Notebook on an 80-residue minibinder for an RCK N-terminal domain

A tryptophan on a loop is the landmark of this site: a broad aromatic surface with arginines nearby. It belongs to an RCK N-terminal domain-containing protein from an Actinomycetes bacterium. Every structure and every change in binding described here was computed, the latter from how a structure prediction model scored each variant's interface; nothing was measured.

Target sequence: MSVLLVRPSKQIGSAVIGLLTSQGDTVRVIDADASLAARWKELGAYVAVGSEADADLVERAAQDVRTIVLFEDAQTSIGAVLEGAEMAGVERLVVCAPKPADHVLTRMRASQMDHVVLKVGSGLWGRARRVSGTAAAIDAADDLGGHPRLELDLEDATDRRSLGLQR

Starting binder sequence: RRRYEEFLERLRRLYEEFKRTGDFEKFKQDFFDYVKRNDVPLRVILSFFWDFGDDGEDDDDLYELLDELILYYFRRRRRR

Predicted structure:
């Protein structure tokens, strides 16, 4: 029912919150930055202000959450996020980053957690396309059926089609 | 759906007119007017920027417009 965003970027986070709430979903956010936390609250998300390195905070924020979306700045906390997600019974982790870190990929492959790793577009995309395309990909990764264990590059048209994106 | 495709086609035509005239301010005004008048969903707005947001020549303008449209969408939901 709910989706948890961990350290969302300002523009992509706003677009994702807009898409998910327009579908009637509840959106929760973990963010340690007070100004961004205020923004997320103004956009209608429920915000836990604090560190994603605290697995107990992650577990509490992830109650009744189907999908956690982990953004670039939170990658160093993958261990605590997975621990909290597993304790809360989260079904899926989406990782969104320009360069998914090797230690994140190693951790995801070792975990039993369903997941989609999204390598976000390069500097060849204009910024508006990057924001809109990344938000659409996160929404699609959340909406995927089955038990995905995918590592995808959003610049690759075949990878975009595997998410159900038609372009 | 067909309504979404219709919205997107109209926004595309506004963009094509901008590319012919070079008048970004008119395009921006027409875009906002159309979105407001027709209550265009955010998903369609994002689809437009996926299709046309990769124009490096107009990158700053399109990025700023997208940001303004996202904020408009949230403000619309709060009106009373």
């Amino acid at each position: 029912m709910s989706v948890l965003l961990v350290r969302p970027s300002k523009q992509i986070g706003s677009a994702v919150i807009g898409l998910l709430t327009s579908q009637g979903d509840t959106v929760r956010v973990i963010d340690a930055d007070a100004s961004l936390a205020a923004r997320w609250k103004e956009l209608g998300a429920y915000v836990a202000v604090g560190s994603e390195a605290d697995a107990d905070l992650v577990e509490r924020a992830a109650q009744d959450v189907r999908t956690i979306v982990l953004f670039e700045d939170a990658q160093t906390s993958i261990g605590a996020v997975l621990e909290g997600a597993e304790m809360a019974g989260v079904e899926r982790l989406v990782v969104c980053a320009p360069k998914p870190a090797d230690h994140v990929l190693t951790r995801m492959r070792a975990s039993q957690m369903d997941h989609v790793v999204l390598k976000v577009g390069s500097g060849l995309w204009g910024r508006a396309r990057r924001v809109s395309g990344t938000a659409a990909a996160i929404d699609a990764a959340d909406d995927l059926g089955g038990h995905p264990r995918l590592e995808l590059d959003l610049e690759d048209a075949t990878d975009r089609r595997s998410l159900g994106l038609q372009r | 759906r067909r309504r979404y495709e219709e919205f997107l086609e109209r926004l595309r035509r506004l963009y094509e007119e901008f590319k012919r005239t070079g008048d970004f301010e008119k395009f921006k005004q027409d875009f906002f007017d159309y979105v407001k008048r027709n209550d265009v969903p955010l998903r369609v707005i994002l689809s437009f920027f996926w299709d046309f947001g990769d124009d490096g020549e107009d990158d700053d303008d399109l990025y700023e417009l997208l940001d303004e449209l996202i904020l408009y969408y949230f403000r619309r939901r709060r009106r009373r």

The tryptophan is the target's W125. Around it lie R127, R129, R160 and R167, while A15, G18, L19 and L43 form a more apolar patch and D139 adds a negative charge. The binder covers the site with its helices 3 and 4 and the loop between them. In the starting design, the first reference, binder W50 lay against W125, and L46 and F74 met the apolar patch.

Design 1. The edits were S47Y, W50A and L71W, and predicted binding was weaker than the reference's. On helix 3, W50 had covered W125, R129, G133, R160 and R167; A50 kept only its backbone H-bonds to R129 and S132. Y47 gained contact with A136 and L165, and W71 with E42 and L43. Alanine is probably too small to replace the indole, though the three edits were not separated. The reference stood.

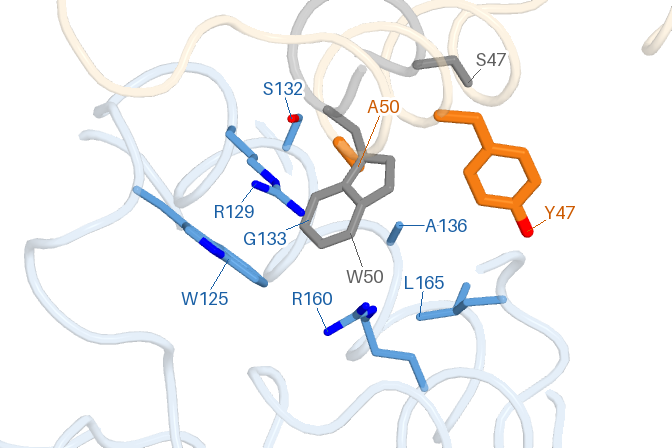
Close-up of W50A and S47Y, with old side chains gray, new ones orange and target residues, including W125, R129 and A136, blue. Dashes in these pictures mark polar contacts in a single prediction; the description keeps to bonds found in a majority of the models.

Design 2. The single edit was D60E, and the model expected essentially no change in affinity. D60, early in helix 4, had formed a salt bridge with the target's R127; E60 only grazed that arginine. The negative charge remained, but the pairing did not, which suggests that this salt bridge counts for little in the prediction. The reference was kept.

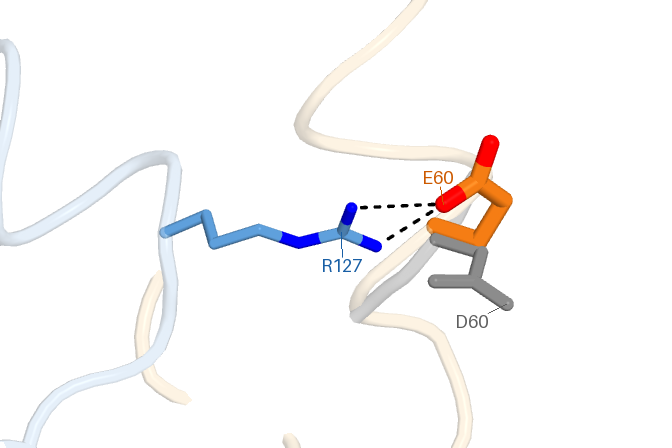
Close-up of D60E beside the target's R127.

Design 3. With W50A, D54E and Y63E together, the design was much less likely to bind, by the model. A50 again lost W125. In the loop, D54 had touched W125 and paired with R129, but E54 held no steady contact. E63 still reached Q11 and gained a salt bridge with R127. That new charge pair did not offset the rest, perhaps because so much aromatic surface was gone. The reference did not move.

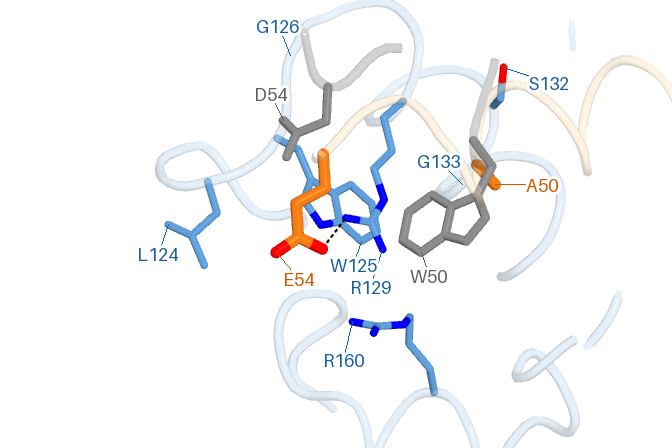
Close-up of W50A and D54E, with W125, R129 and G133 among the target residues drawn.

Design 4. L46S, L62Q and F74M were made together, and predicted binding was much weaker. In the reference, L46 sat against A15, L19 and S132, F74 met I17, G18 and L43, and L62 lightly touched A128. The model could not place the edited binder reliably, so there were no new contacts to compare. Small, polar serine may suit the apolar ground near L19 poorly, but no edit can be singled out. The reference remained.

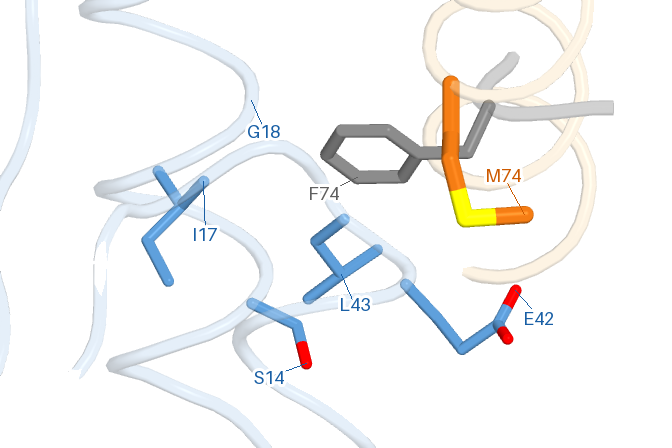
Close-up of F74M, with I17, G18 and L43 among the target residues drawn.

Design 5. The edits L46A, D54N and Y73F were jointly expected to reduce affinity by a large margin. Again the binder had no dependable predicted position. What stood to be lost was L46's apolar contact, D54's salt bridge with R129 and Y73's contact with G18. Asparagine has no charge to offer R129, one possible contributor among three. The reference was unchanged.

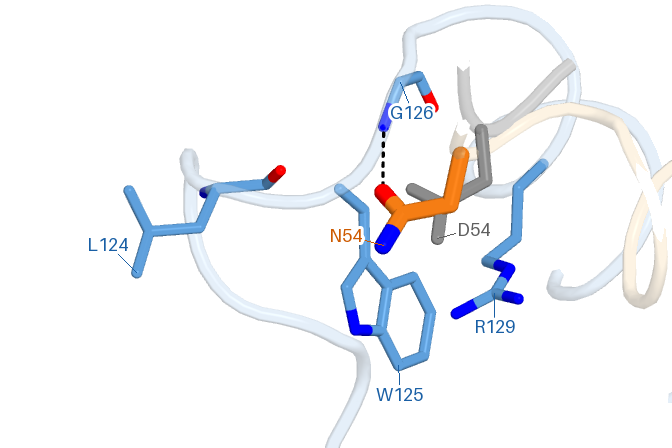
Close-up of D54N, with W125, G126 and R129 among the target residues drawn.

Design 6. F74V was made alone, and predicted binding was stronger. Near the end of helix 4, F74 had spanned I17, G18 and L43; V74 kept only L43. Elsewhere D59 and Y63 gained contact with A128, while L46 lost A15 and R43 lost its packing against L19. A smaller apolar side chain may simply fit better here, although the contact changes do not settle the matter. F74V was carried into the new reference.

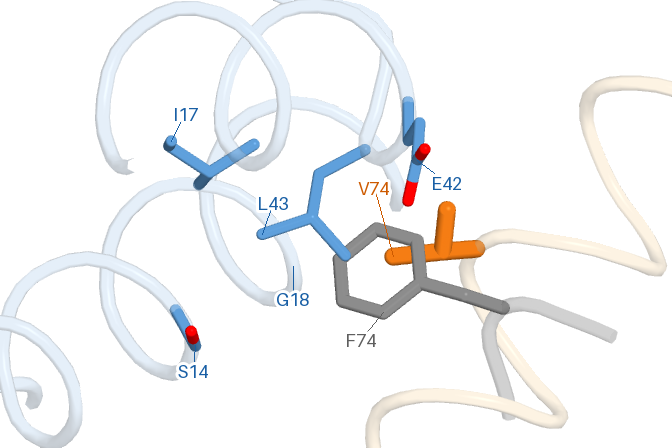
Close-up of F74V, with I17, G18 and L43 among the target residues drawn.

Design 7. R78N left predicted affinity about where it was. R78, at the far end of helix 4, had made only light contact with K41, E42, L43 and G44, and N78 kept just a faint touch on E42. With so little contact at stake, losing the positive charge apparently cost nothing noticeable. The reference, with V74, stayed.

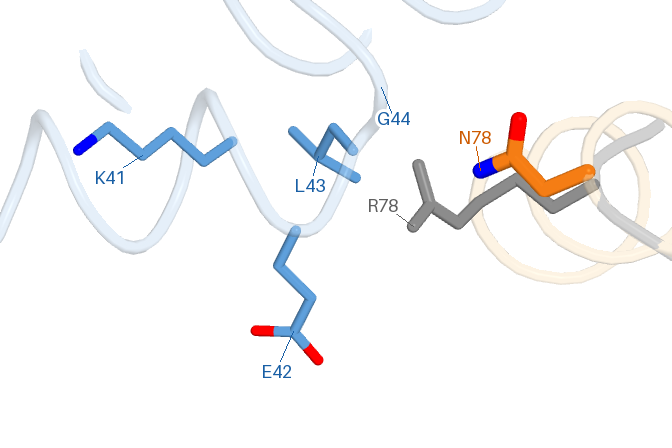
Close-up of R78N near K41, E42, L43 and G44 of the target.

Design 8. Y4L, L8Y and W50E were combined, and the design was less likely to bind, by the model. Position 4 had no steady contact before or after, and Y8 merely brushed R167. E50 kept its backbone H-bonds to R129 and S132 and still met G133 and R167, but it lost W125 and R160. Glutamate, though negative among arginines, has no aromatic surface to offer W125, a likely part of the loss. The reference held.

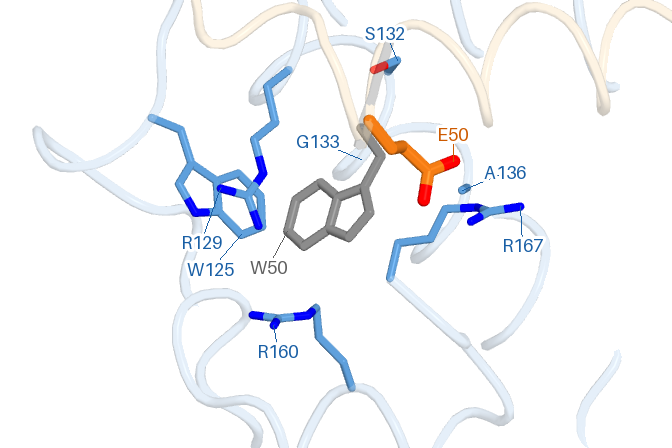
Close-up of W50E, with W125, R129, R160 and R167 among the target residues drawn.

Design 9. L42A, R43M and L46T together were expected to reduce affinity. A42 lost the packing that L42 had made with G18 and L19. M43 rested on L19 but gave up R43's H-bond to Q23 and its salt bridge with D139. T46 shifted from L19 and S132 to A136. Methionine cannot answer D139's charge, which may have contributed alongside the two smaller side chains. The reference stood.

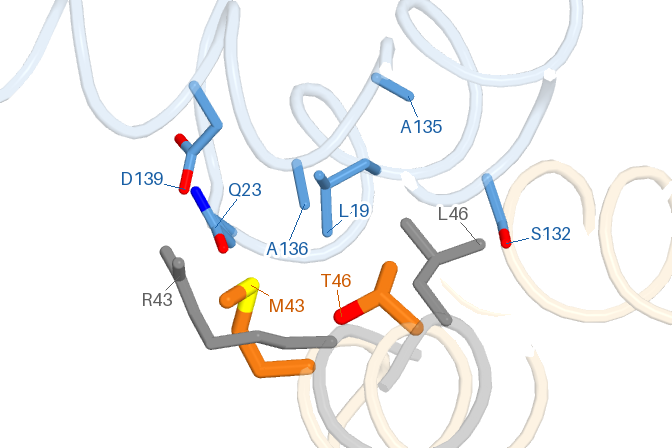
Close-up of R43M and L46T, with L19, Q23, S132 and D139 among the target residues drawn.

Design 10. D60F produced no real change in predicted binding. The salt bridge with R127 disappeared and F60 found no steady partner; neighboring D59 also lost its contacts with G126 and R127. Even with an uncharged ring in place of the acid, the prediction held level, so a charge at 60 seems dispensable. The edit was not kept.

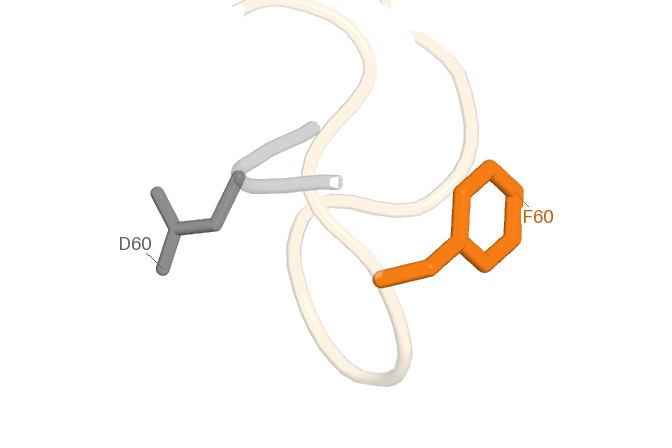
Close-up of D60F, with the old binder laid onto the new pose and no target residue close enough to be drawn.

Design 11. Y73E was predicted to bind about as well as the reference. Y73 had only skimmed S22, and E73 did the same. Nearby, R75 formed a salt bridge with E42, while D59 lost its H-bond to the backbone of A128. Position 73 probably lies too far out for its polarity to matter much. The reference stayed put.

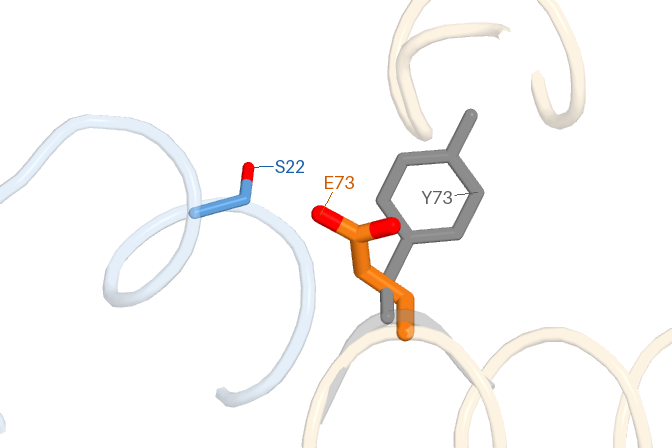
Close-up of Y73E beside the target's S22.

Design 12. For D51E, the model again saw affinity as level. D51, at the end of helix 3, had paired with R167; E51 packed against Q166 instead. D55 picked up a salt bridge with R129, while R43 lost its H-bond to Q23. The new charge pair may have balanced the lost one. The reference did not change.

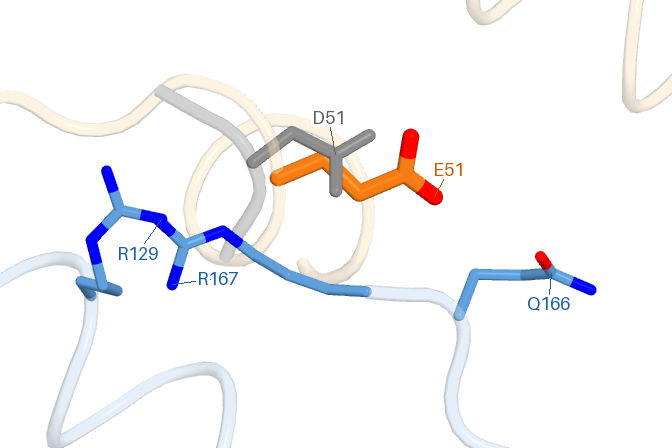
Close-up of D51E, with the target's R129, Q166 and R167.

Design 13. R43Y, F49H and L62P together made predicted binding much weaker. Y43 only grazed L19 and Q23, without R43's salt bridge to D139. H49 moved onto R167, and P62 pressed against A128. W50, though unedited, lost its packing on W125. Tyrosine's lack of positive charge is a plausible part of the cost, but the edits were never separated. The reference was retained.

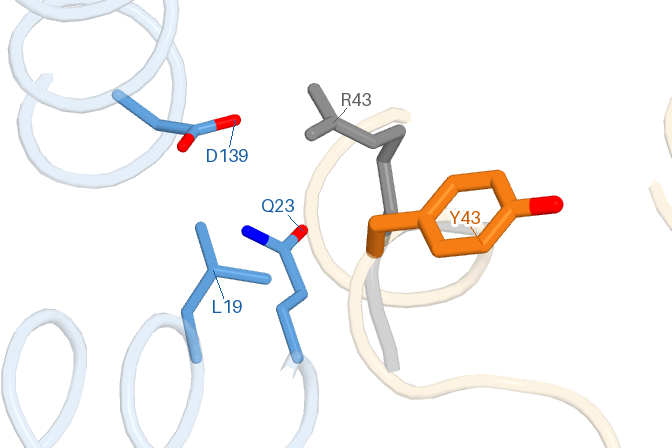
Close-up of R43Y, with the target's L19, Q23 and D139.

Design 14. D55G, D67E and V74I were combined, and the model expected the set to enhance affinity. G55 gave up D55's packing on W125 and only touched G126; E67 lost a faint contact with R39. I74 kept L43 and regained G18. Isoleucine's extra bulk over valine may help, but the credit belongs to the three together. All three entered the new reference.

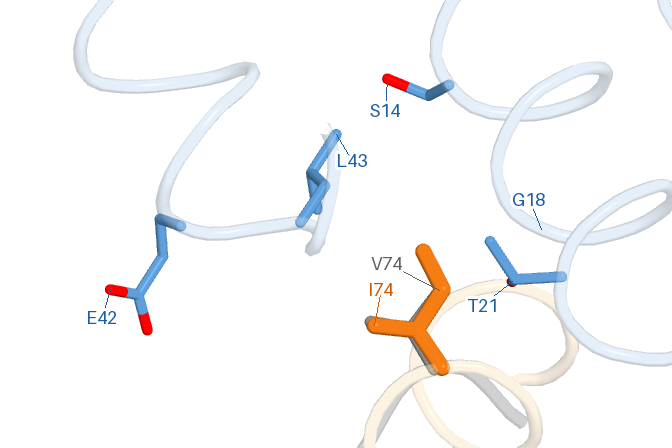
Close-up of V74I, with G18, E42 and L43 among the target residues drawn.

Design 15. With F49Y, E67D and I74R, predicted binding was weaker. Y49 packed on A128, and D67 formed a salt bridge with R39. R74 gained an H-bond to the backbone of E42 and kept L43, but lost G18. L42 and L66 also lost packing, on L19 and A128. A charged side chain probably suits this apolar spot less well than isoleucine, though the edits came as a set. The reference remained as it was.

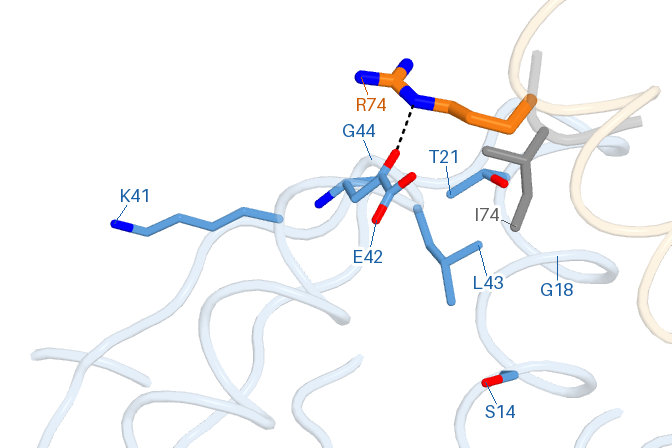
Close-up of I74R, with G18, E42, L43 and G44 among the target residues drawn.

The best design by prediction was therefore the reference set at design 14, which differs from the start by D55G, D67E and F74I.

Final binder sequence: RRRYEEFLERLRRLYEEFKRTGDFEKFKQDFFDYVKRNDVPLRVILSFFWDFGDGGEDDDDLYELLEELILYYIRRRRRR

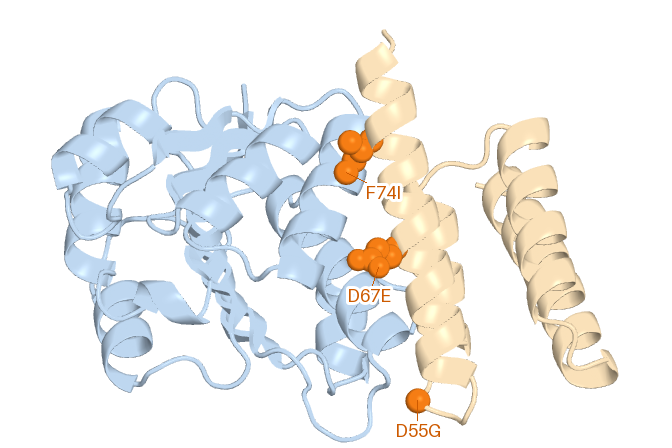
The whole final complex, with the target pale blue, the binder pale orange and the side chains that differ from the start shown as orange spheres.

What this target wants, as far as the predictions favor anything, is an aromatic anchor at binder position 50, where tryptophan covers W125 and its arginine neighbors; alanine and glutamate there appeared only in weaker sets. Position 46 favors leucine against L19 and S132, since serine, alanine and threonine all came in losing combinations. Position 43 favors arginine, which answers D139 and Q23. Position 74 favors a mid-sized, branched apolar side chain beside L43: valine beat phenylalanine on its own, isoleucine came in a stronger set, and methionine and arginine came in weaker ones. Aspartate at 54 is the cautious choice, as both replacements fell in much weaker sets, though its own share is unproven. Positions 51, 60, 73 and 78 tolerated single edits and are poor places to seek gains. Best avoided are small or polar replacements at 46, loss of the ring at 50 and loss of the positive charge at 43.